Nanobody substitutions against a DUF4348 domain-containing protein

Target, a DUF4348 domain-containing protein from Prolixibacter: MGLLWLGLPGCHTKKEAVNASKTGQEETVTTKSKNKTVEDFDQFYNRFHADSTFQMSRLRFPIEGASVDVDGTEKWTKQNWLIMKTKIYDIDTTQYKVTYHKTPTEFTQHVWLPDTGFSSQIRFELVGKKWYLVYCLDENL

Starting nanobody, numbered sequentially rather than by an antibody scheme: QLQLVESGGGLVQAGGSMRLSCAASRNIRNFLTGWHRQAPGKQRELVAKIFRGITDYADSVKGRFTISRDNTKNTVYLQMNSLKVEDTAVYYCAAATPRNPDPYWGQGTQVTVSS

A model of the two together, with the target as the first chain:
């Protein structure tokens, strides 16, 4: 029965929450110093959500996954892509459940509305020396 | 991108009816959509929302307002009946997904109910 903004609008700025569930195998910062040209994920991630032109340049088409609902499936294109503006860390977790996992070459995130088929899964990967969005599955089942 | 454009607002006598429309610039099948309103001097409040045919309404409008959606026209509607002066507000269309949970908003349409 719970819908996205049942009296708790997503406009609240406090998006702190279930950060207890991070499993980030963040080793150390020391390995990063060797490869000065390898793009830092956190800097990439911040810019990705702040600059729509930059975001579009870092979508690695064809993106795996799709937009899926009960009526069908639509693959991602530059024309149907919705610009993302909210980092996983800033999502209002009083309404949504979130998980994420970070490795040196991969970042995955999963956001869903409890007790529904309403969800989004995204994977970023380090490709060469730059980070790209390579997978996006949005479901409304 | 998603753009939402409301229409259908205006001046109406108390007891009257009005239908608002929200045209989306793309397919909205995978969106939670709804209507909010903001009366002068008040905060924006949820009026109605619709998700996969399931509807939910603010207590103040139950039985008087009906939300619906036509996915073939990418349009969300709000049918407002038995209008009251306290329904006077700017009405905004909203749409969101788990990937974009902060809603996309329209620019709003004014509804004025005169006594």
């Amino acid at each position: 029965m719970g819908l996205l903004w049942l009296g708790l609008p997503g406009c609240h700025t406090k998006k702190e929450a279930v950060n207890a569930s991070k499993t980030g195998q963040e080793e150390t910062v020391t390995t990063k110093s060797k490869n000065k040209t390898v793009e830092d994920f956190d800097q990439f991630y911040n810019r990705f959500h702040a600059d729509s032109t930059f975001q579009m340049s870092r979508l690695r088409f064809p993106i795996e996954g799709a937009s899926v609902d009960v009526d069908g499936t639509e693959k991602w294109t530059k024309q149907n892509w919705l610009i993302m503006k909210t980092k996983i860390y800033d999502i209002d977790t009083t309404q949504y459940k979130v998980t994420y996992h970070k490795t040196p070459t991969e970042f995955t995130q999963h956001v869903w509305l409890p007790d529904t088929g309403f969800s989004s899964q995204i994977r970023f990967e380090l490709v060469g020396k730059k980070w790209y969005l390579v997978y996006c599955l949005d479901e409304n089942l | 991108q998603l753009q939402l454009v409301e229409s259908g607002g205006g001046l109406v006598q108390a007891g009257g009816s009005m239908r608002l429309s929200c045209a989306a610039s793309r397919n909205i099948r995978n969106f939670l959509t709804g209507w909010h309103r903001q009366a002068p001097g008040k905060q924006r409040e949820l009026v109605a929302k619709i998700f996969r045919g399931i509807t939910d309404y603010a207590d103040s409008v139950k039985g008087r307002f009906t939300i619906s959606r036509d996915n073939t026209k990418n349009t969300v509607y709000l049918q407002m009946n038995s209008l009251k002066v306290e329904d006077t507000a700017v009405y905004y269309c909203a749409a969101a997904t788990p990937r974009n949970p902060d809603p996309y908003w329209g620019q709003g349409t004014q509804v004025t109910v005169s006594s």

All structures and binding changes here are computed predictions, not experimental observations.

Round 1. The binder receives Ile54Arg in CDR2 and Pro98Ala in CDR3. Ile54 has no stable contact, while Pro98 rests on target Val111, Phe118, Ser119 and Ser120. Introducing the pair is predicted to raise binding, and it becomes the running best. Arg54 only grazes target Met1, and Ala98 loses target Val111, so the contacts do not explain the gain.

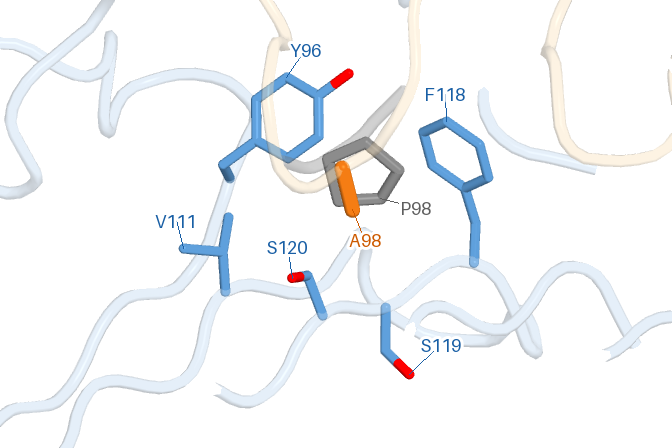
Pro98Ala, old side chain gray and new orange, with target Val111, Phe118 and Ser120 in blue. Only one of the repeated predictions is pictured each time, with dashes for its possible hydrogen bonds; the description keeps to bonds found in a majority of the models.

Round 2. Gly34Met in CDR1 accompanies Arg99Phe in CDR3. Gly34 brushes target Trp5 and Leu6. Arg99 lies against target Trp81, Met84, Ile122 and Cys136, hydrogen-bonds to the Leu82 backbone and forms a salt bridge with Asp138. Predicted effect on the binder's hold: looser. Met34 makes no lasting contact, and Phe99 meets target Trp76, Leu82, Met84 and Asp138. The ring probably cannot replace arginine's polar bonds, though Met34 may contribute.

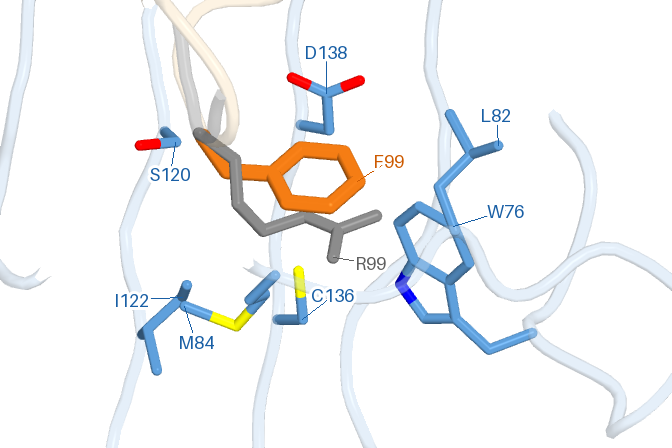
Arg99Phe with target Trp76, Leu82, Met84 and Asp138.

Round 3. Thr33Val in CDR1 and Ala96Asp in CDR3 alter two residues touching target Trp5, Thr33 only lightly. This binder is a weaker predicted hit than the running best. Val33 has no stable contact, Asp96 hydrogen-bonds to target Tyr96, and other binder residues release target Trp5, Leu6 and Pro9. The lost packing may outweigh the new bond.

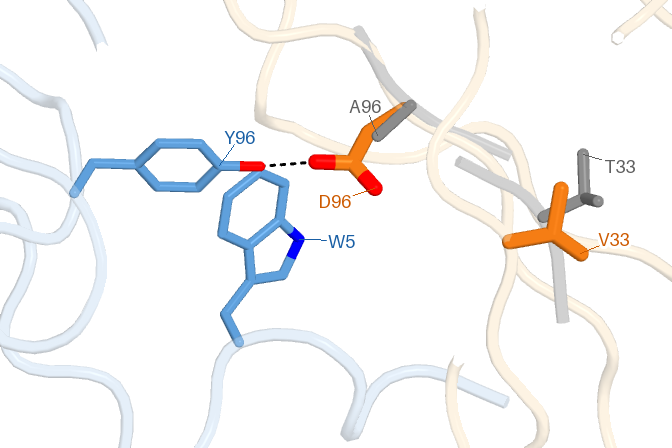
Thr33Val and Ala96Asp with target Trp5 and Tyr96.

Round 4. Pro101Met replaces a CDR3 residue seated on target Ile91 and Tyr96. The substitution is expected to impair binding greatly. Met101 keeps both partners and adds target Val111, but binder Leu32 leaves target Phe118. Proline's rigid ring may hold the loop in a shape that methionine cannot maintain.

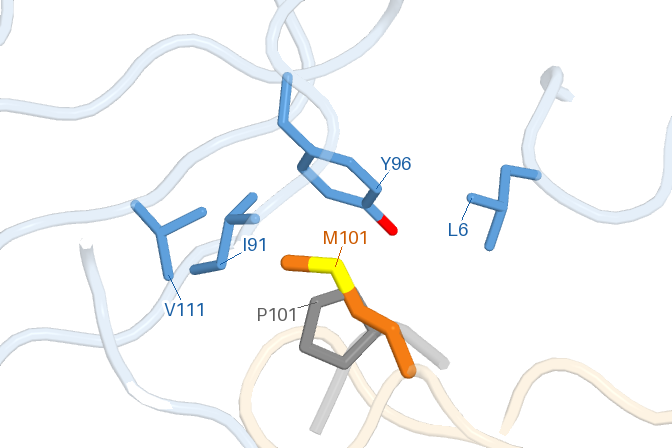
Pro101Met with target Ile91, Tyr96 and Val111.

Round 5. Ala98Trp enlarges a binder residue lying against target Phe118, Ser119 and Ser120. Ala98Trp versus the running best, as modelled: much weaker. Trp98 touches target Val111, Phe118 and Ser120, but the nanobody shifts and its Arg99 loses target Ile122. The indole is probably too bulky to sit against these strands.

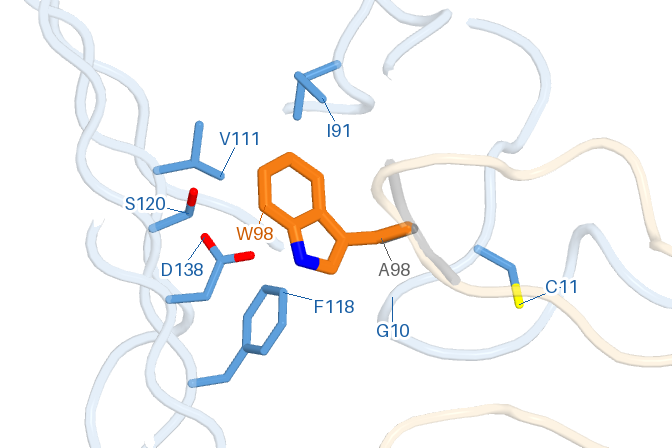
Ala98Trp, the old binder overlaid on the new pose, with target Val111, Phe118 and Ser120.

Round 6. Arg52Leu changes a CDR2 residue that contacts target Leu141. Relative to the running best, it is predicted to bind about the same, and it is not kept. Leu52 touches target Asn140 and Leu141, suggesting that packing here needs no positive charge.

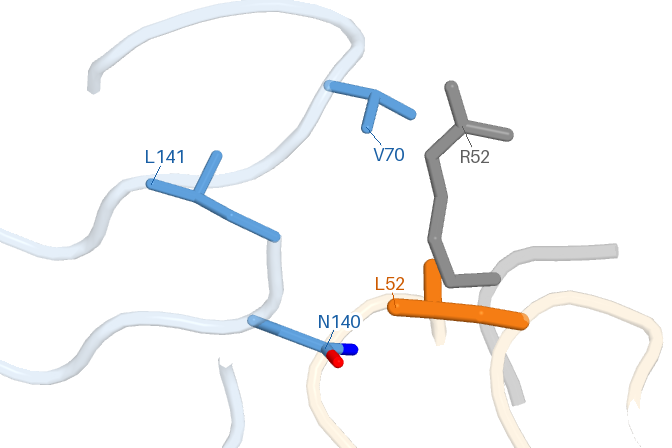
Arg52Leu with target Val70, Asn140 and Leu141.

Round 7. Leu32Arg places a charge in CDR1, where leucine meets target Trp5 and Phe118. Introducing it is predicted to leave binding roughly intact, and Leu32 stays. Arg32 lies along target Leu113 and Phe118, where its aliphatic stem may stand in for leucine.

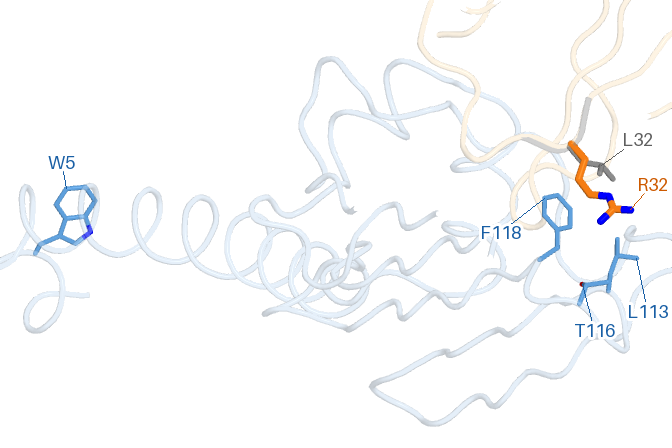
Leu32Arg with target Trp5, Leu113 and Phe118.

Round 8. CDR3 receives Ala94Val and Asn100Phe. Ala94 touches target Leu6, and Asn100 hydrogen-bonds to the backbone of target Ile83 and Lys85. Computed effect on the binder's hold: far looser. The nanobody cannot be placed reliably, so its new contacts are unknown. Phenylalanine cannot supply asparagine's side-chain bonds and valine may crowd the loop base, so either could be responsible.

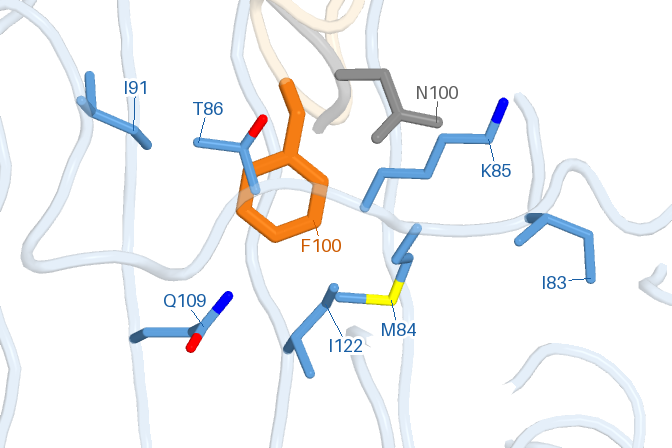
Asn100Phe with target Ile83, Met84 and Lys85.

Round 9. The binder substitutions are Leu32Tyr and Arg54Val. Leu32 contacts target Trp5 and Phe118, while Arg54 skims target Met1. This binder is modelled as a weaker hit than the running best. Tyr32 reaches target Leu3, Leu4, Leu113 and Phe118, and Val54 settles on target Met1. Framework contacts with target Leu6 and Pro9 disappear, but similar losses are tolerated in round 7, leaving the cause unclear.

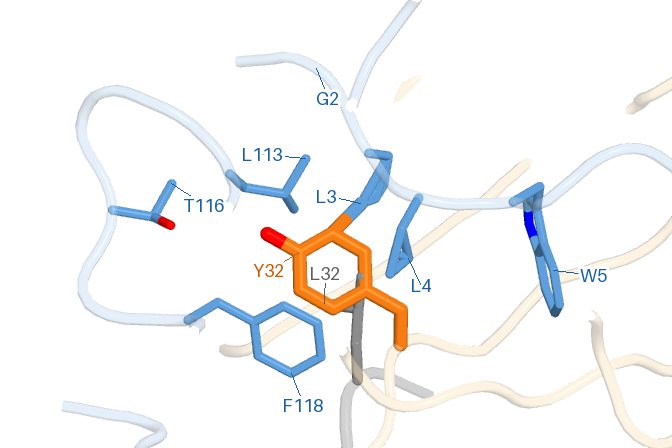
Leu32Tyr with target Leu3, Leu4, Leu113 and Phe118.

Round 10. Phe51Leu trims a CDR2 side chain resting on target Thr116. The substitution is expected to improve binding and is carried forward. Leu51 contacts both Thr116 and Phe118 of the target, and binder Arg54 gains a hydrogen bond to the target's Asp115 backbone. The smaller hydrophobic group may let CDR2 fit more closely against this loop.

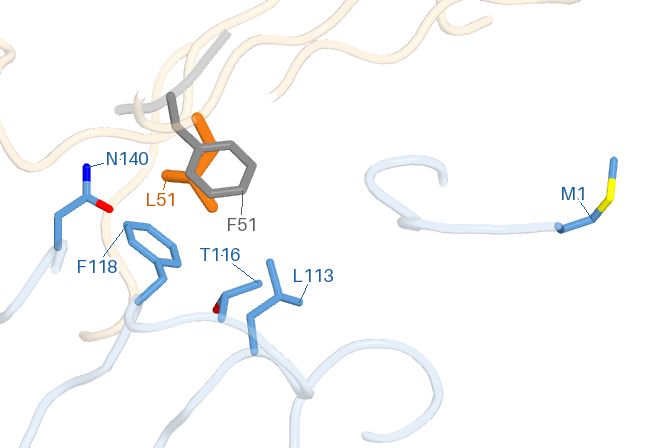
Phe51Leu with target Thr116 and Phe118.

Round 11. Ala96Asp is paired with Ala98Pro in the binder. Ala96 lightly touches target Trp5 and Phe118, and Ala98 sits on target Phe118 and Ser119. The pair versus the running best: predicted stronger, and both are kept. Asp96 hydrogen-bonds to target Gln95 and Tyr96, while Pro98 adds target Tyr96, Val111 and Ser120. Proline may stiffen the loop and position the aspartate. Since Ala96Asp also belongs to the weaker pair in round 3, its value may depend on its neighbours.

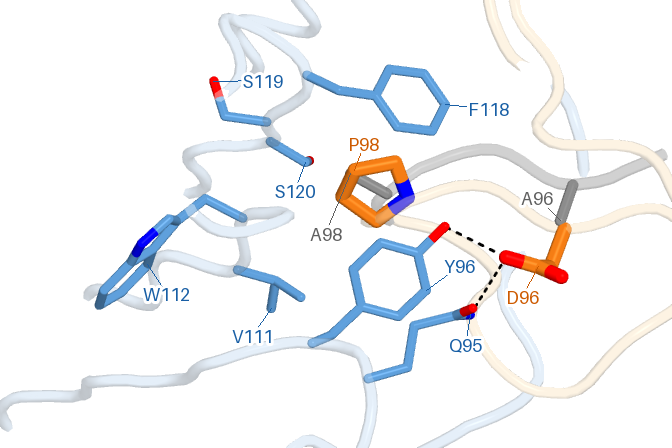
Ala96Asp and Ala98Pro with target Gln95, Tyr96, Val111 and Phe118.

Round 12. Asn100Gln lengthens a binder side chain that now only brushes target Leu82 through Lys85. Predicted effect on the hold: neither tighter nor looser, so Asn100 stays. Gln100 hydrogen-bonds to the target backbone at Lys85 and Thr86. Losses elsewhere, including binder Thr97 against target Phe118, may offset those bonds.

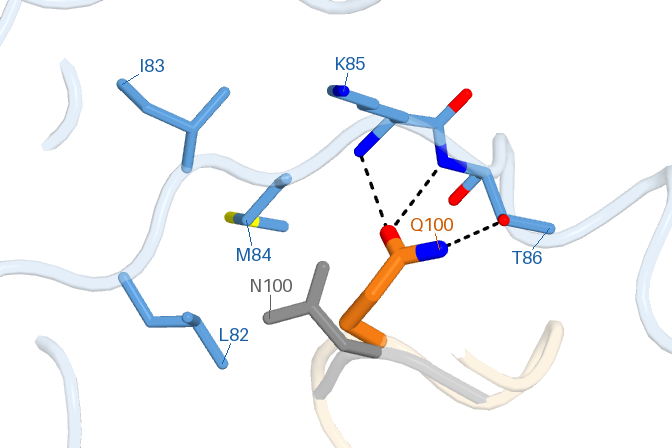
Asn100Gln with target Ile83, Lys85 and Thr86.

Round 13. Pro98Ala comes with Arg99Leu. Binder Pro98 covers the target strands around Val111 and Phe118, and Arg99 bonds to target Leu82 and Asp138. This binder is a far weaker predicted hit than the running best. Ala98 loses target Tyr96 and Val111, while Leu99 touches target Ser120, Ile122 and Cys136 without either polar bond. Because Ala98 is tolerated in round 1, losing arginine is the likelier cause.

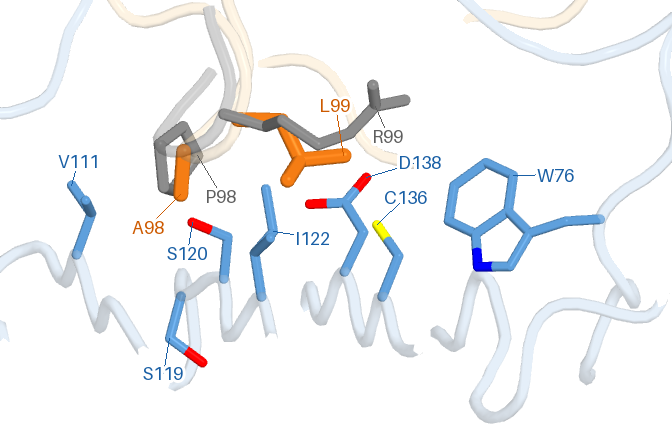
Pro98Ala and Arg99Leu with target Ser120, Ile122, Cys136 and Asp138.

Round 14. Arg99Val alone shortens the binder side chain that spans target Trp81, Met84, Ile122, Cys136 and Asp138. It is expected to impair binding severely. Val99 retains only target Met84 and Ile122, with no salt bridge or backbone hydrogen bond. This isolates position 99 and suggests that the site needs arginine's reach and charged tip.

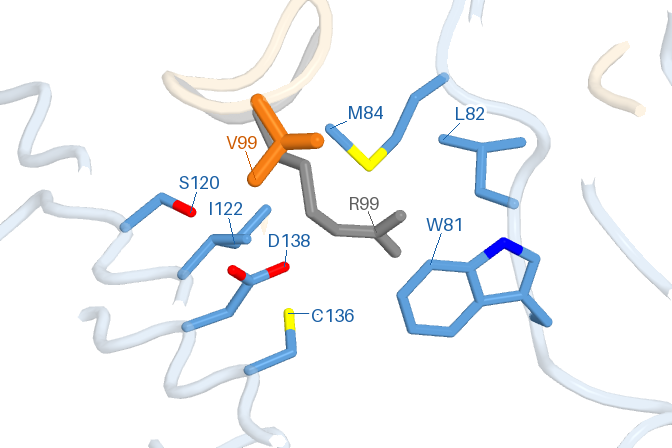
Arg99Val with target Trp81, Met84, Ile122 and Asp138.

Round 15. Pro98Leu and Arg99Asn replace the binder's ring on target Val111 and Phe118 and its charged partner for target Asp138. The pair versus the running best, as computed: much weaker. The nanobody moves, with Leu98 reaching target Trp112 and Asn99 hydrogen-bonding to target Ser120. The missing salt bridge probably matters, and extra bulk at 98 may displace the loop, as in round 5.

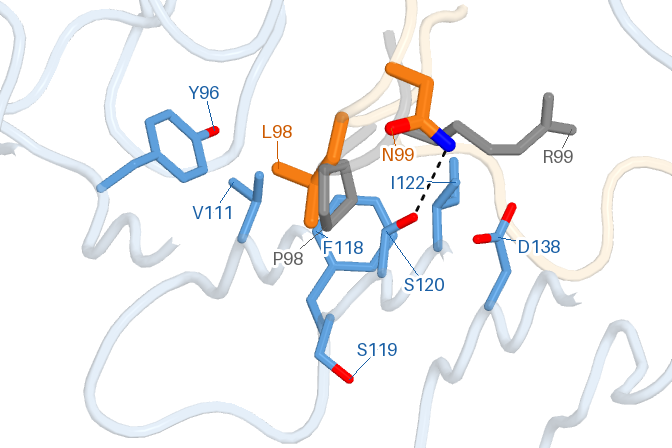
Pro98Leu and Arg99Asn with target Val111, Ser120, Ile122 and Asp138.

Round 16. Thr97Ile changes a CDR3 residue packed against target Phe118. Relative to the running best, it is predicted to bind worse. Ile97 makes only glancing contact with target Leu82, Tyr96, Phe118 and Asp138, and binder Asn30 loses its bond to target Asp69. The larger, nonpolar side chain apparently seats less well.

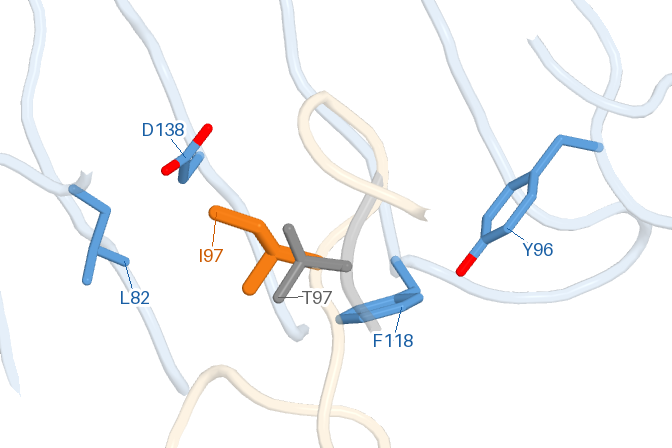
Thr97Ile with target Leu82, Tyr96, Phe118 and Asp138.

Round 17. Leu32Pro and Pro98Glu alter two binder residues on target Phe118, with Pro98 also touching target Tyr96, Val111, Ser119 and Ser120. Introducing them is predicted to lower binding sharply. No dependable arrangement of the complex emerges. Proline may distort CDR1, or glutamate may bring charge onto a largely nonpolar patch, but the effects cannot be separated.

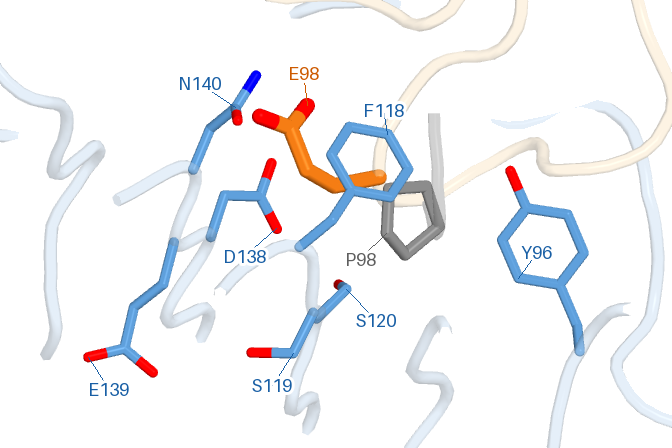
Pro98Glu with target Tyr96, Phe118, Ser120 and Asp138.

The overall best is the round 11 design, which differs from the start by Phe51Leu, Ile54Arg and Ala96Asp. It is predicted to bind far better than the start, with a confidently modelled interface.

Final nanobody: QLQLVESGGGLVQAGGSMRLSCAASRNIRNFLTGWHRQAPGKQRELVAKILRGRTDYADSVKGRFTISRDNTKNTVYLQMNSLKVEDTAVYYCAADTPRNPDPYWGQGTQVTVSS

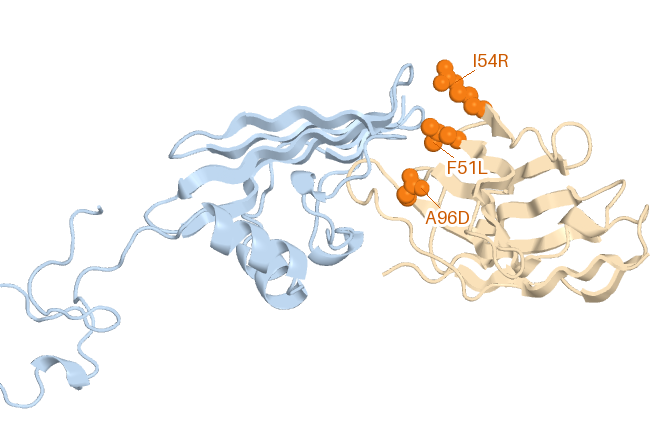
The final complex, target pale blue and binder pale orange, with side chains that differ from the start as orange spheres.

The predictions favor an interface centred on CDR3. Binder position 99 calls for arginine, whose stem packs among hydrophobic target residues while it bonds to target Asp138 and the Leu82 backbone. Around it, the binder does best with proline at 101, threonine at 97 and a compact residue at 98, preferably proline paired with an Asp96 that bonds to target Gln95 and Tyr96. Either asparagine or glutamine serves at 100.

Outside CDR3, the predictions favor leucine over phenylalanine at binder position 51, beside target Phe118, and accept leucine or arginine at 32 and 52. The separate contribution of binder Arg54 is unresolved. They argue against replacing Arg99 or Pro101 and against bulk at 98. Less certainly, because these are tried only in pairs, they also disfavor glutamate at 98, proline at 32, valine at 94 and phenylalanine at 100.